# Side-chain substitutions in a minibinder for an archaeal adenylate cyclase

The target is a class IV adenylate cyclase from Euryarchaeota.

Target sequence: MLELEMKGKINKYTQGRIEQILKKSVFLGEKIEEDVYYSSPIKDFKETDEALRVRYSEGNAILTYKGPKIDKISKSREEIEVLVSGDIESLLQRLGFNKFMNVRKNRKLYQYKEFILSIDNVEGLGEYIEVELKSENKNDVEKIQNLFDVLFLDSERRSYLELLLIEKNKINKV

Starting binder sequence: MSDYPELSAEQLRRFLRFFQAELKDNDDKGSLVYYIDGNTLRLRFIKDGSDDDDDDVDVTMTLLQ

Predicted structure:
């Protein structure tokens, strides 16, 4: 079972079309996600292709480690997620990890046909839609692309973290 | 004899190795004590020279698999 997904920015040209499909969709819920990304004291995660994050959502704290990609074909990487209780931020600080970026978003979830739609309001970036499809066939990503075409959406491959860093650099350059 | 592999323990040891990396040189000088039971890792940071358990930092981690 594969999780196929694409993300696109919502703007004035796409908003009306997205609203039309949301009217035909089943609302599944809404949540706030606060992601706190940490830097390593001993290596540069950008250079090693690693990430360490604490996600706060729905009263839970989830620590995620993402390792470097392990092959060229699947783009697979080790990902370890744990539910955390206790003061994880104090532990990470005492071990020498430092917060370097937060990503805060409000996410609304909808079921539209075979798709899960996420409408994200991302602090500092604006509104995005993610379209997810679970399938045993990798070629079913074409169904998501067809939906993007109907919605006039361009695919955004960069993560919210990457987009926020780019916006931060634009401000500092001026 | 043991059944291989016990992926839960290896994944938790990956987090443990992350946490041990710079322990000797941090500003709060201390030790990291751990215990792994099934899919759960308990970590405690113990500050050097403290007899007061209130200075310790306890975290419990449970795999989401």

All structures and binding effects described here are model predictions, and experiments might show something different.

## The binder's helix and the end of strand 3

Mutant 1 changes the binder's aspartate 28 to asparagine, lysine 47 to tyrosine and leucine 63 to phenylalanine, and is expected to be a much weaker binder than the starting design, the initial baseline. No reliable complex emerges. Asp28 (loop) and Lys47 (strand 2) only graze target Arg94 in the baseline, whereas binder Leu63 (strand 3) rests on target Val82, where a rigid ring may fit poorly.

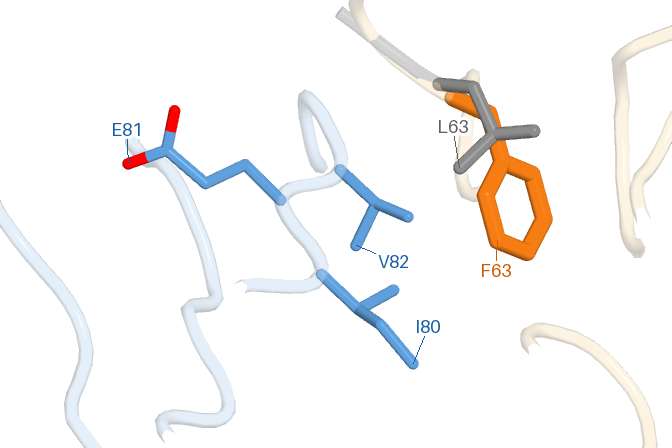
Leucine 63 to phenylalanine near target Ile80, Glu81 and Val82, with the old side chain gray, the new one orange and target residues blue. Here and below, any dashes link polar atoms that lie close in one sampled model; only those that persist from model to model count as bonds in the text.

Mutant 2, arginine 14 to histidine with phenylalanine 45 to isoleucine, underperforms badly in silico, and its position on the target is uncertain. The helix residue Arg14 forms a salt bridge with target Glu78 and lies against Ile80, while binder Phe45, on strand 2, contacts target Arg94. Histidine, shorter and mostly neutral, probably cannot sustain the salt bridge.

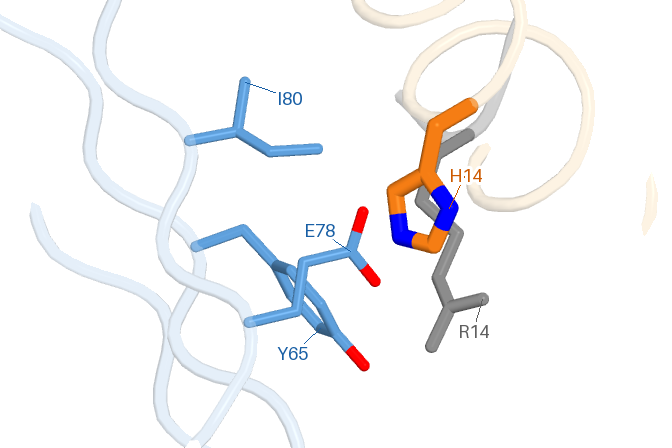
Arginine 14 to histidine beside target Tyr65, Glu78 and Ile80.

Changing glutamine 11 to aspartate, phenylalanine 15 to isoleucine and leucine 63 to glutamate (mutant 3) is predicted to be highly damaging. No dependable binding mode remains. In the baseline helix, Gln11 skims target Ile80, and Phe15 covers target Leu63, Tyr65, Ile80 and Val82. Isoleucine may underfill that patch, while glutamate brings a charge beside the nonpolar Val82.

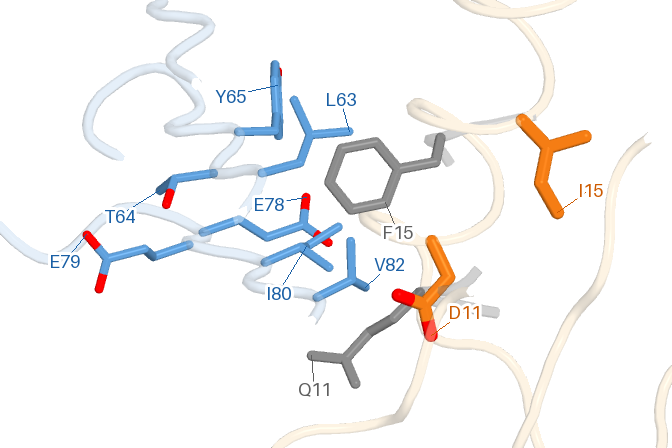
Phenylalanine 15 to isoleucine and glutamine 11 to aspartate, overlaid on the baseline pose near target Leu63, Tyr65, Ile80 and Val82.

Mutant 4 takes phenylalanine 18 to tyrosine, leucine 23 to tyrosine and leucine 63 to histidine. The modelled interaction gets far weaker, with no well-defined arrangement. The baseline helix sets Phe18 against target Phe45, Tyr65 and Phe97, and Leu23 against target Leu95. Each substitution introduces a polar group at a hydrophobic contact, so any could contribute.

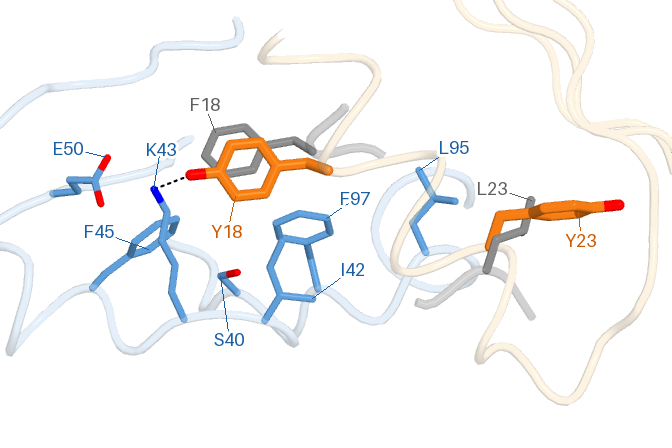
Phenylalanine 18 to tyrosine and leucine 23 to tyrosine near target Ile42, Phe45, Leu95 and Phe97.

## Strand 3 and its surroundings

Mutant 5 combines arginine 14 to methionine, alanine 21 to isoleucine and valine 59 to isoleucine, and is expected to be a far weaker binder. Its placement is unresolved. Ala21, in the helix, hardly reaches target Ile42, and Val59, on strand 3, sits against target Ile88 and Leu91. Uncharged methionine cannot form a salt bridge with target Glu78, a plausible cost shared with mutant 2.

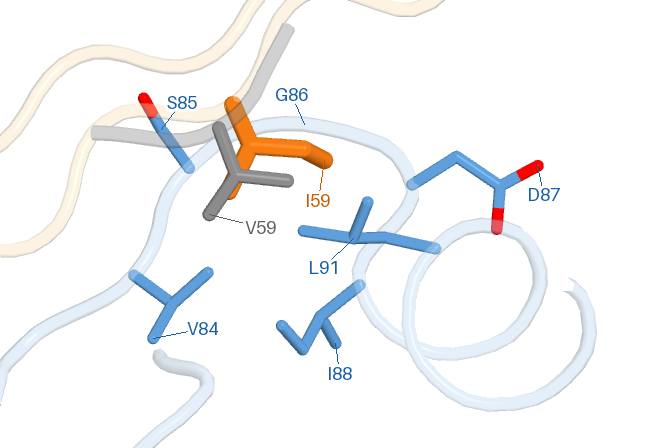
Valine 59 to isoleucine near target Val84, Ile88 and Leu91.

With leucine 32 to methionine, aspartate 58 to serine and valine 59 to isoleucine, mutant 6 also underperforms severely in silico and has no trustworthy pose. Leu32, on strand 1, normally contacts target Leu95, while Asp58, on strand 3, brushes target residues 85 to 87. These contacts do not explain so large a loss from modest substitutions.

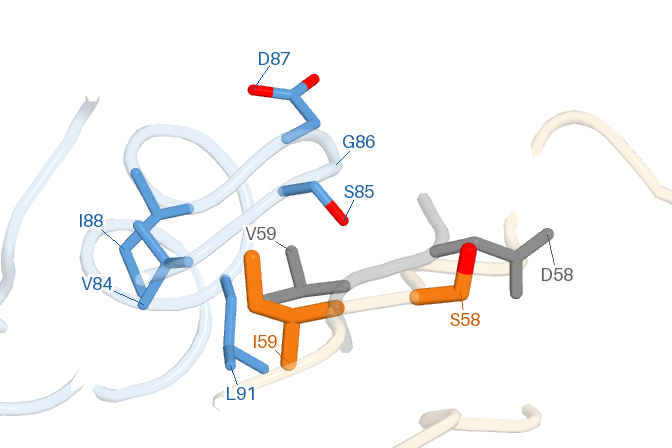
Valine 59 to isoleucine and aspartate 58 to serine beside target Ser85, Gly86, Asp87 and Ile88.

In mutant 7, phenylalanine 19 to leucine, phenylalanine 45 to leucine and leucine 64 to methionine are together predicted to be very damaging. The complex becomes uncertain. The baseline's Leu64, just beyond strand 3, contacts target Ile62, Glu81 and Val82. Its helix residue Phe19 fills a hydrophobic site formed by target Leu63, Leu92, Leu95 and Phe97, which leucine may be too small to span.

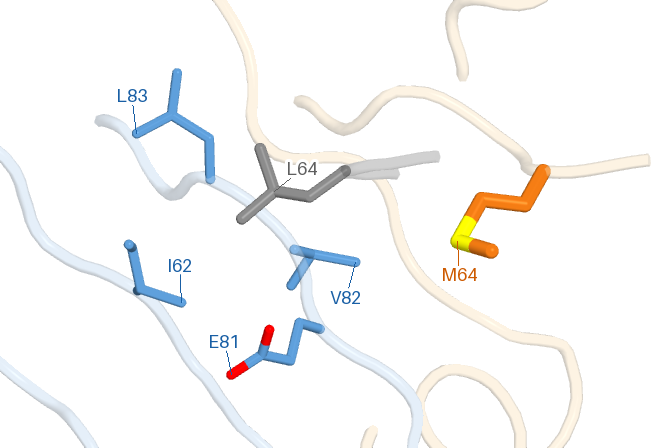
Leucine 64 to methionine, superimposed on the baseline pose beside target Ile62, Glu81, Val82 and Leu83.

## The helix face and strand 2

Mutant 8 carries leucine 12 to valine, phenylalanine 19 to valine and lysine 47 to arginine. The modelled interaction weakens sharply, leaving no credible docking. Leu12, in the helix, makes only glancing contact with target Val82, and position 47 keeps its charge. Removal of the Phe19 ring is therefore the likeliest cause, although it is not tested alone.

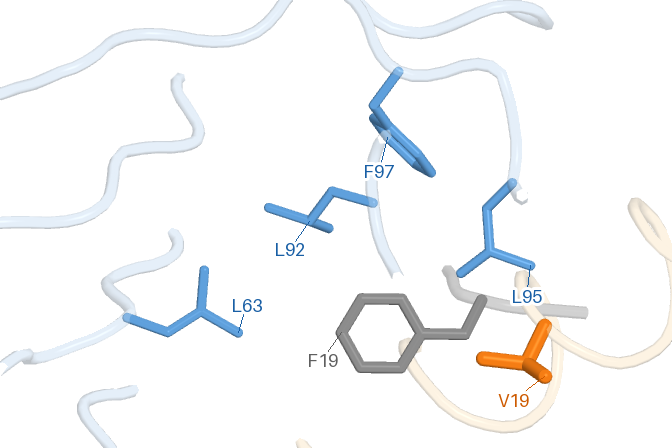
Phenylalanine 19 to valine among target Leu63, Leu92, Leu95 and Phe97.

Mutant 9, with glutamate 22 to alanine, lysine 47 to phenylalanine and threonine 62 to valine, outperforms the baseline in silico. In the helix, Glu22 contacts target Pro41 and Ile42, whereas Ala22 contacts Pro41 and Phe97. Binder Phe47 stays marginal to target Arg94, and binder Val62 preserves strand 3's backbone hydrogen bond with target Leu83. Binder Phe45 gains target Leu95, while binder Leu63 loses target Val82. Removing charge from a hydrophobic edge may help, as may valine's preference for strands. All three substitutions pass into the new baseline.

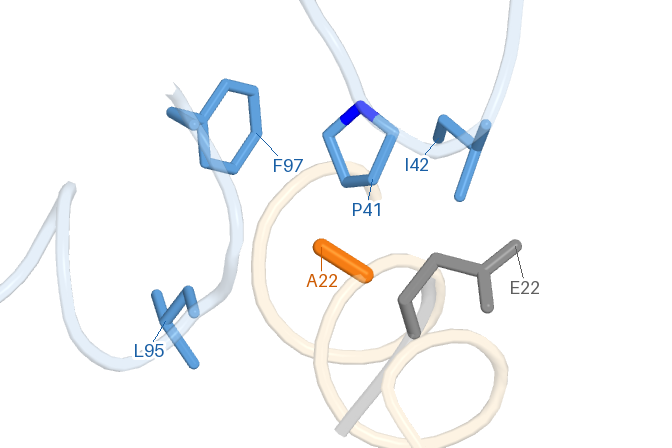
Glutamate 22 to alanine near target Pro41, Ile42, Leu95 and Phe97.

Phenylalanine 15 to tyrosine with leucine 43 to aspartate (mutant 10) is expected to give a much weaker binder. Its orientation cannot be assigned reliably. Tyrosine adds a hydroxyl at the largely nonpolar patch around target Val82. Leu43, on strand 2, scarcely meets target Leu91, but aspartate there could disrupt the binder's own core.

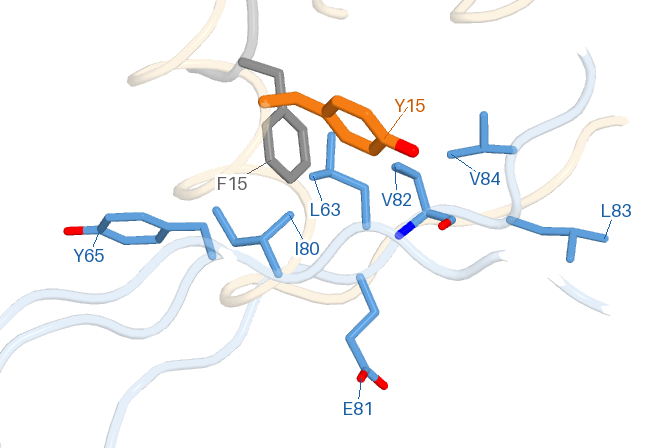
Phenylalanine 15 to tyrosine, placed on the baseline pose near target Leu63, Tyr65, Ile80 and Val82.

In mutant 11, leucine 23 to lysine and phenylalanine 47 to tyrosine are predicted to be tolerated, with no clear gain, and the baseline stands. Lys23 still lies on target Leu95, presumably through its aliphatic stem. Tyr47 remains peripheral to target Arg94, and binder Leu43 now packs against target Leu91. Tyr47 alone thus seems an unlikely explanation for mutant 1.

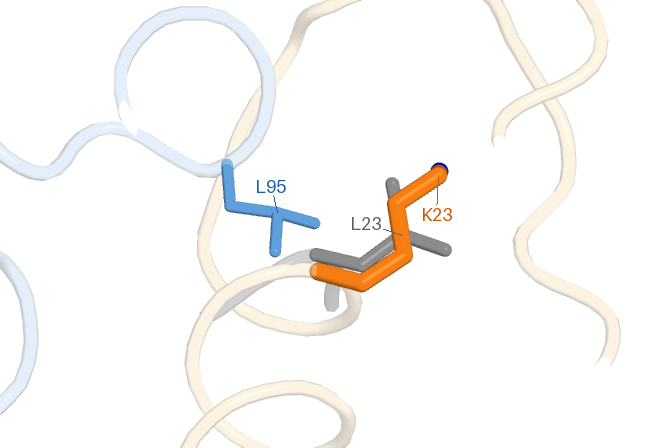
Leucine 23 to lysine beside target Leu95.

Mutant 12 changes phenylalanine 15 to methionine, alanine 22 to leucine and leucine 43 to methionine, and underperforms in silico. Met15 retains target Ile80 and Val82 but loses Leu63 and Tyr65. Leu22 adds target Ile42 and Leu95, while Met43 has no consistent partner. Binder Phe45 and Phe47 gain target Leu91 and Leu95, respectively, but binder Arg14 leaves target Ile80, and binder Phe19 leaves target Leu92 and Phe97. New peripheral contacts apparently cannot compensate for a less well seated helix.

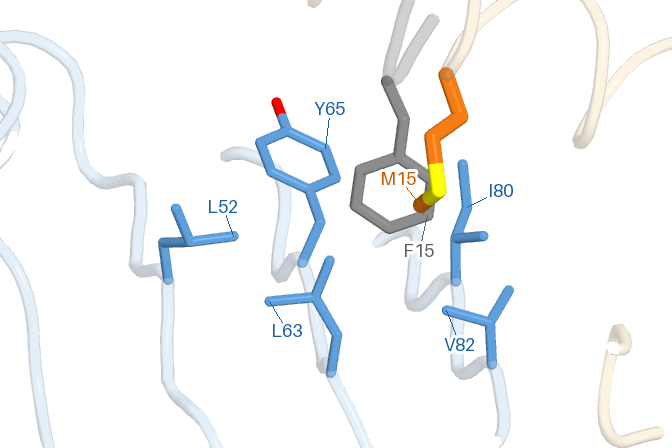
Phenylalanine 15 to methionine near target Leu63, Tyr65, Ile80 and Val82.

## The paired strands

For mutant 13, valine 59 to isoleucine, threonine 60 to isoleucine and leucine 64 to methionine leave the modelled interaction about as strong as the baseline's, and are not retained. Ile59 extends to target Gly86 and Asp87. Ile60 and Met64 keep the backbone hydrogen bonds to target Ser85 and Glu81, respectively, which need no particular side chain. Binder Phe19 and Phe45 gain target Leu91, while binder Val57 loses target Ser90. Tolerance here suggests that Ile59 and Met64 are not the main liabilities in mutants 5 to 7, although the background differs.

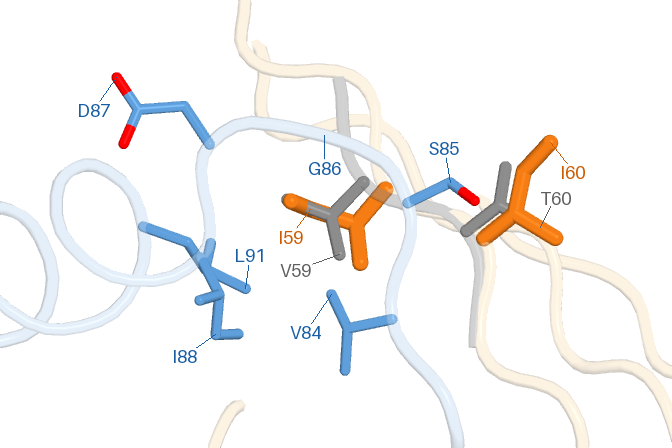
Valine 59 to isoleucine and threonine 60 to isoleucine beside target Ser85, Gly86, Asp87, Ile88 and Leu91.

Mutant 14 introduces phenylalanine 15 to glutamate, phenylalanine 18 to histidine and methionine 61 to phenylalanine, a combination predicted to be severely damaging. No convincing complex results. In this baseline, Phe18 only skims target Ile42, Lys43 and Phe97, while Met61, on strand 3, contacts target Leu63 and Val82. Glu15 would bring charge into that same hydrophobic patch, and Phe61 may crowd it.

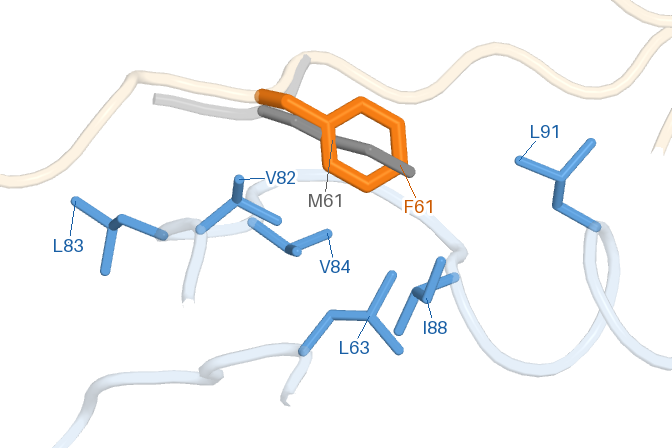
Methionine 61 to phenylalanine near target Leu63, Val82, Val84 and Leu91.

## The rim of the site and the target's Phe97 patch

Mutant 15, aspartate 25 to serine with aspartate 58 to threonine, performs on a par with the baseline in silico and is not adopted. In the helix, Ser25 trades the packing of Asp25 against target Ile42 for a hydrogen bond to the backbone of target Pro41. Thr58 still only brushes target residues 85 to 87. Neither negative charge appears essential.

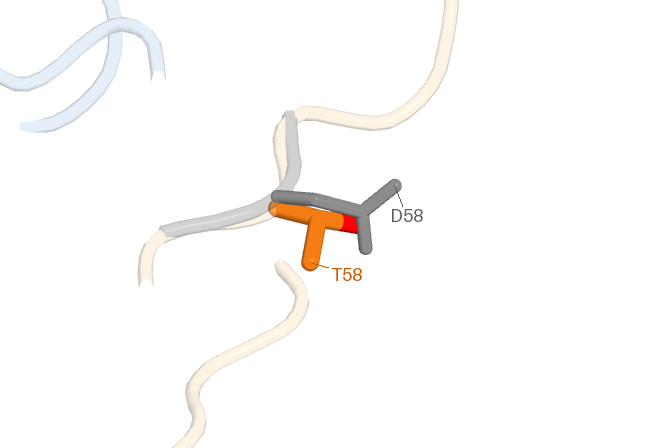
Aspartate 58 to threonine, with no target residue near enough to be shown.

Mutant 16, aspartate 25 to asparagine with leucine 43 to phenylalanine, is expected to be a weaker binder. Asn25 keeps the contact with target Ile42 and adds a hydrogen bond to the Pro41 backbone, while Phe43 now packs against target Leu91. These gains do not explain the decline, though the larger ring might strain the binder's core.

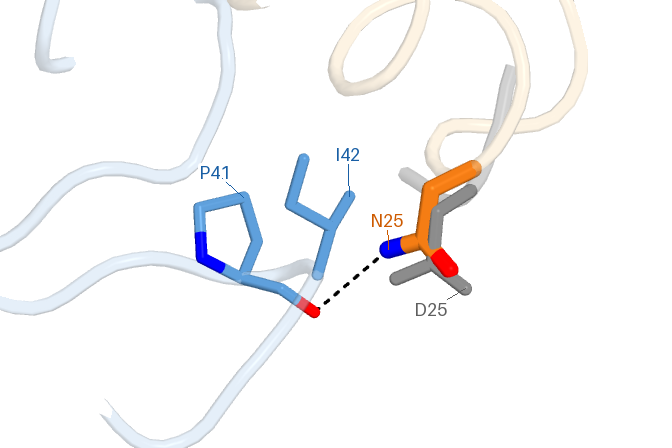
Aspartate 25 to asparagine beside target Pro41 and Ile42.

With phenylalanine 19 to isoleucine and leucine 23 to proline (mutant 17), the modelled interaction gets much weaker. The binder's location is again doubtful. Isoleucine probably covers target Leu92, Leu95 and Phe97 less well than the ring, and proline, lacking a backbone NH, may distort the helix beside Leu95.

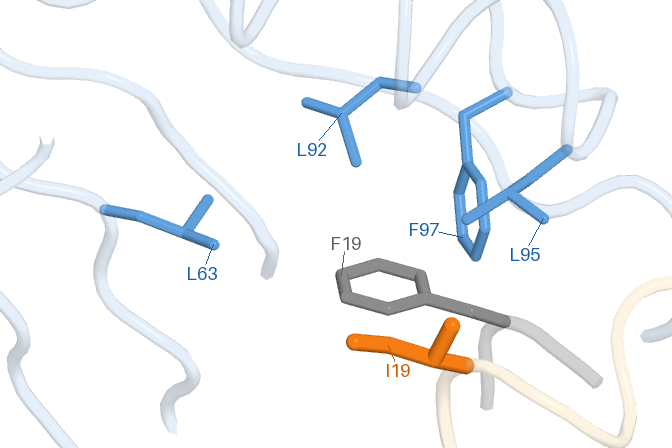
Phenylalanine 19 to isoleucine among target Leu63, Leu92, Leu95 and Phe97.

In mutant 18, phenylalanine 18 to methionine and phenylalanine 45 to leucine are predicted to be advantageous. Where Phe18 makes only slight contacts, Met18 packs against target Leu52, Tyr65 and Phe97. Leu45 keeps target Arg94 and Leu95 and adds Leu91, and the binder's loop residue Asp55 gains a backbone hydrogen bond to target Arg94. A flexible, nonpolar chain may suit position 18 better than a ring, although the two substitutions cannot be credited separately. Both are carried forward. Leu45 also occurs in mutant 7, which strengthens the suspicion that Leu19 is the problem there.

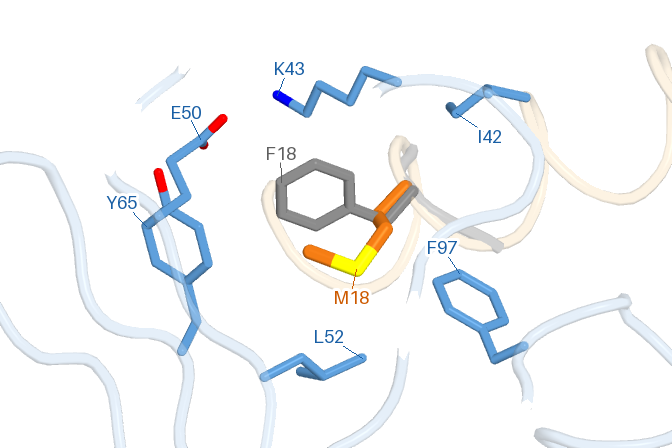
Phenylalanine 18 to methionine near target Ile42, Leu52, Tyr65 and Phe97.

## The interface as a whole

Mutant 18 is the best design overall. It has a confidently modelled interface and is expected to be a much stronger binder than the starting design, from which it differs by Met18, Ala22, Leu45, Phe47 and Val62.

Final binder sequence: MSDYPELSAEQLRRFLRMFQAALKDNDDKGSLVYYIDGNTLRLRLIFDGSDDDDDDVDVTMVLLQ

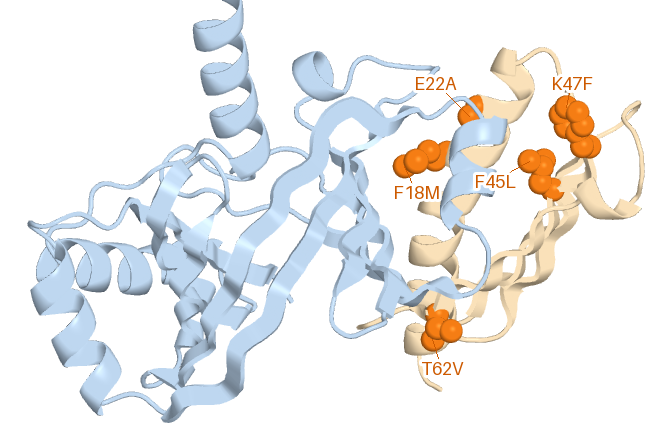
The final complex, with the target pale blue, the binder pale orange and side chains that differ from the start shown as orange spheres.

The predictions favor a hydrophobic helix face alongside a strand that pairs with the target. On the helix, they favor phenylalanine at binder position 15, over target Leu63, Tyr65, Ile80 and Val82, and at position 19, against target Leu92, Leu95 and Phe97. Every mutant replacing either ring fares worse, as do those replacing Arg14, the partner of target Glu78, although always alongside other substitutions. The preferred combination has flexible methionine at 18, small alanine at 22 and leucine at 45.

Along strand 3 and the adjoining loop, binder positions 60, 62 and 64 should keep their backbone hydrogen bonds to target Ser85, Leu83 and Glu81, with nonpolar side chains at 57, 59 and 61 covering the adjacent surface. Binder positions 25, 47 and 58 allow some variation. The models argue against smaller or more polar residues at 15 and 19, loss of the positive charge at 14 and proline within the helix, and more tentatively against replacing binder Leu43 or Leu63.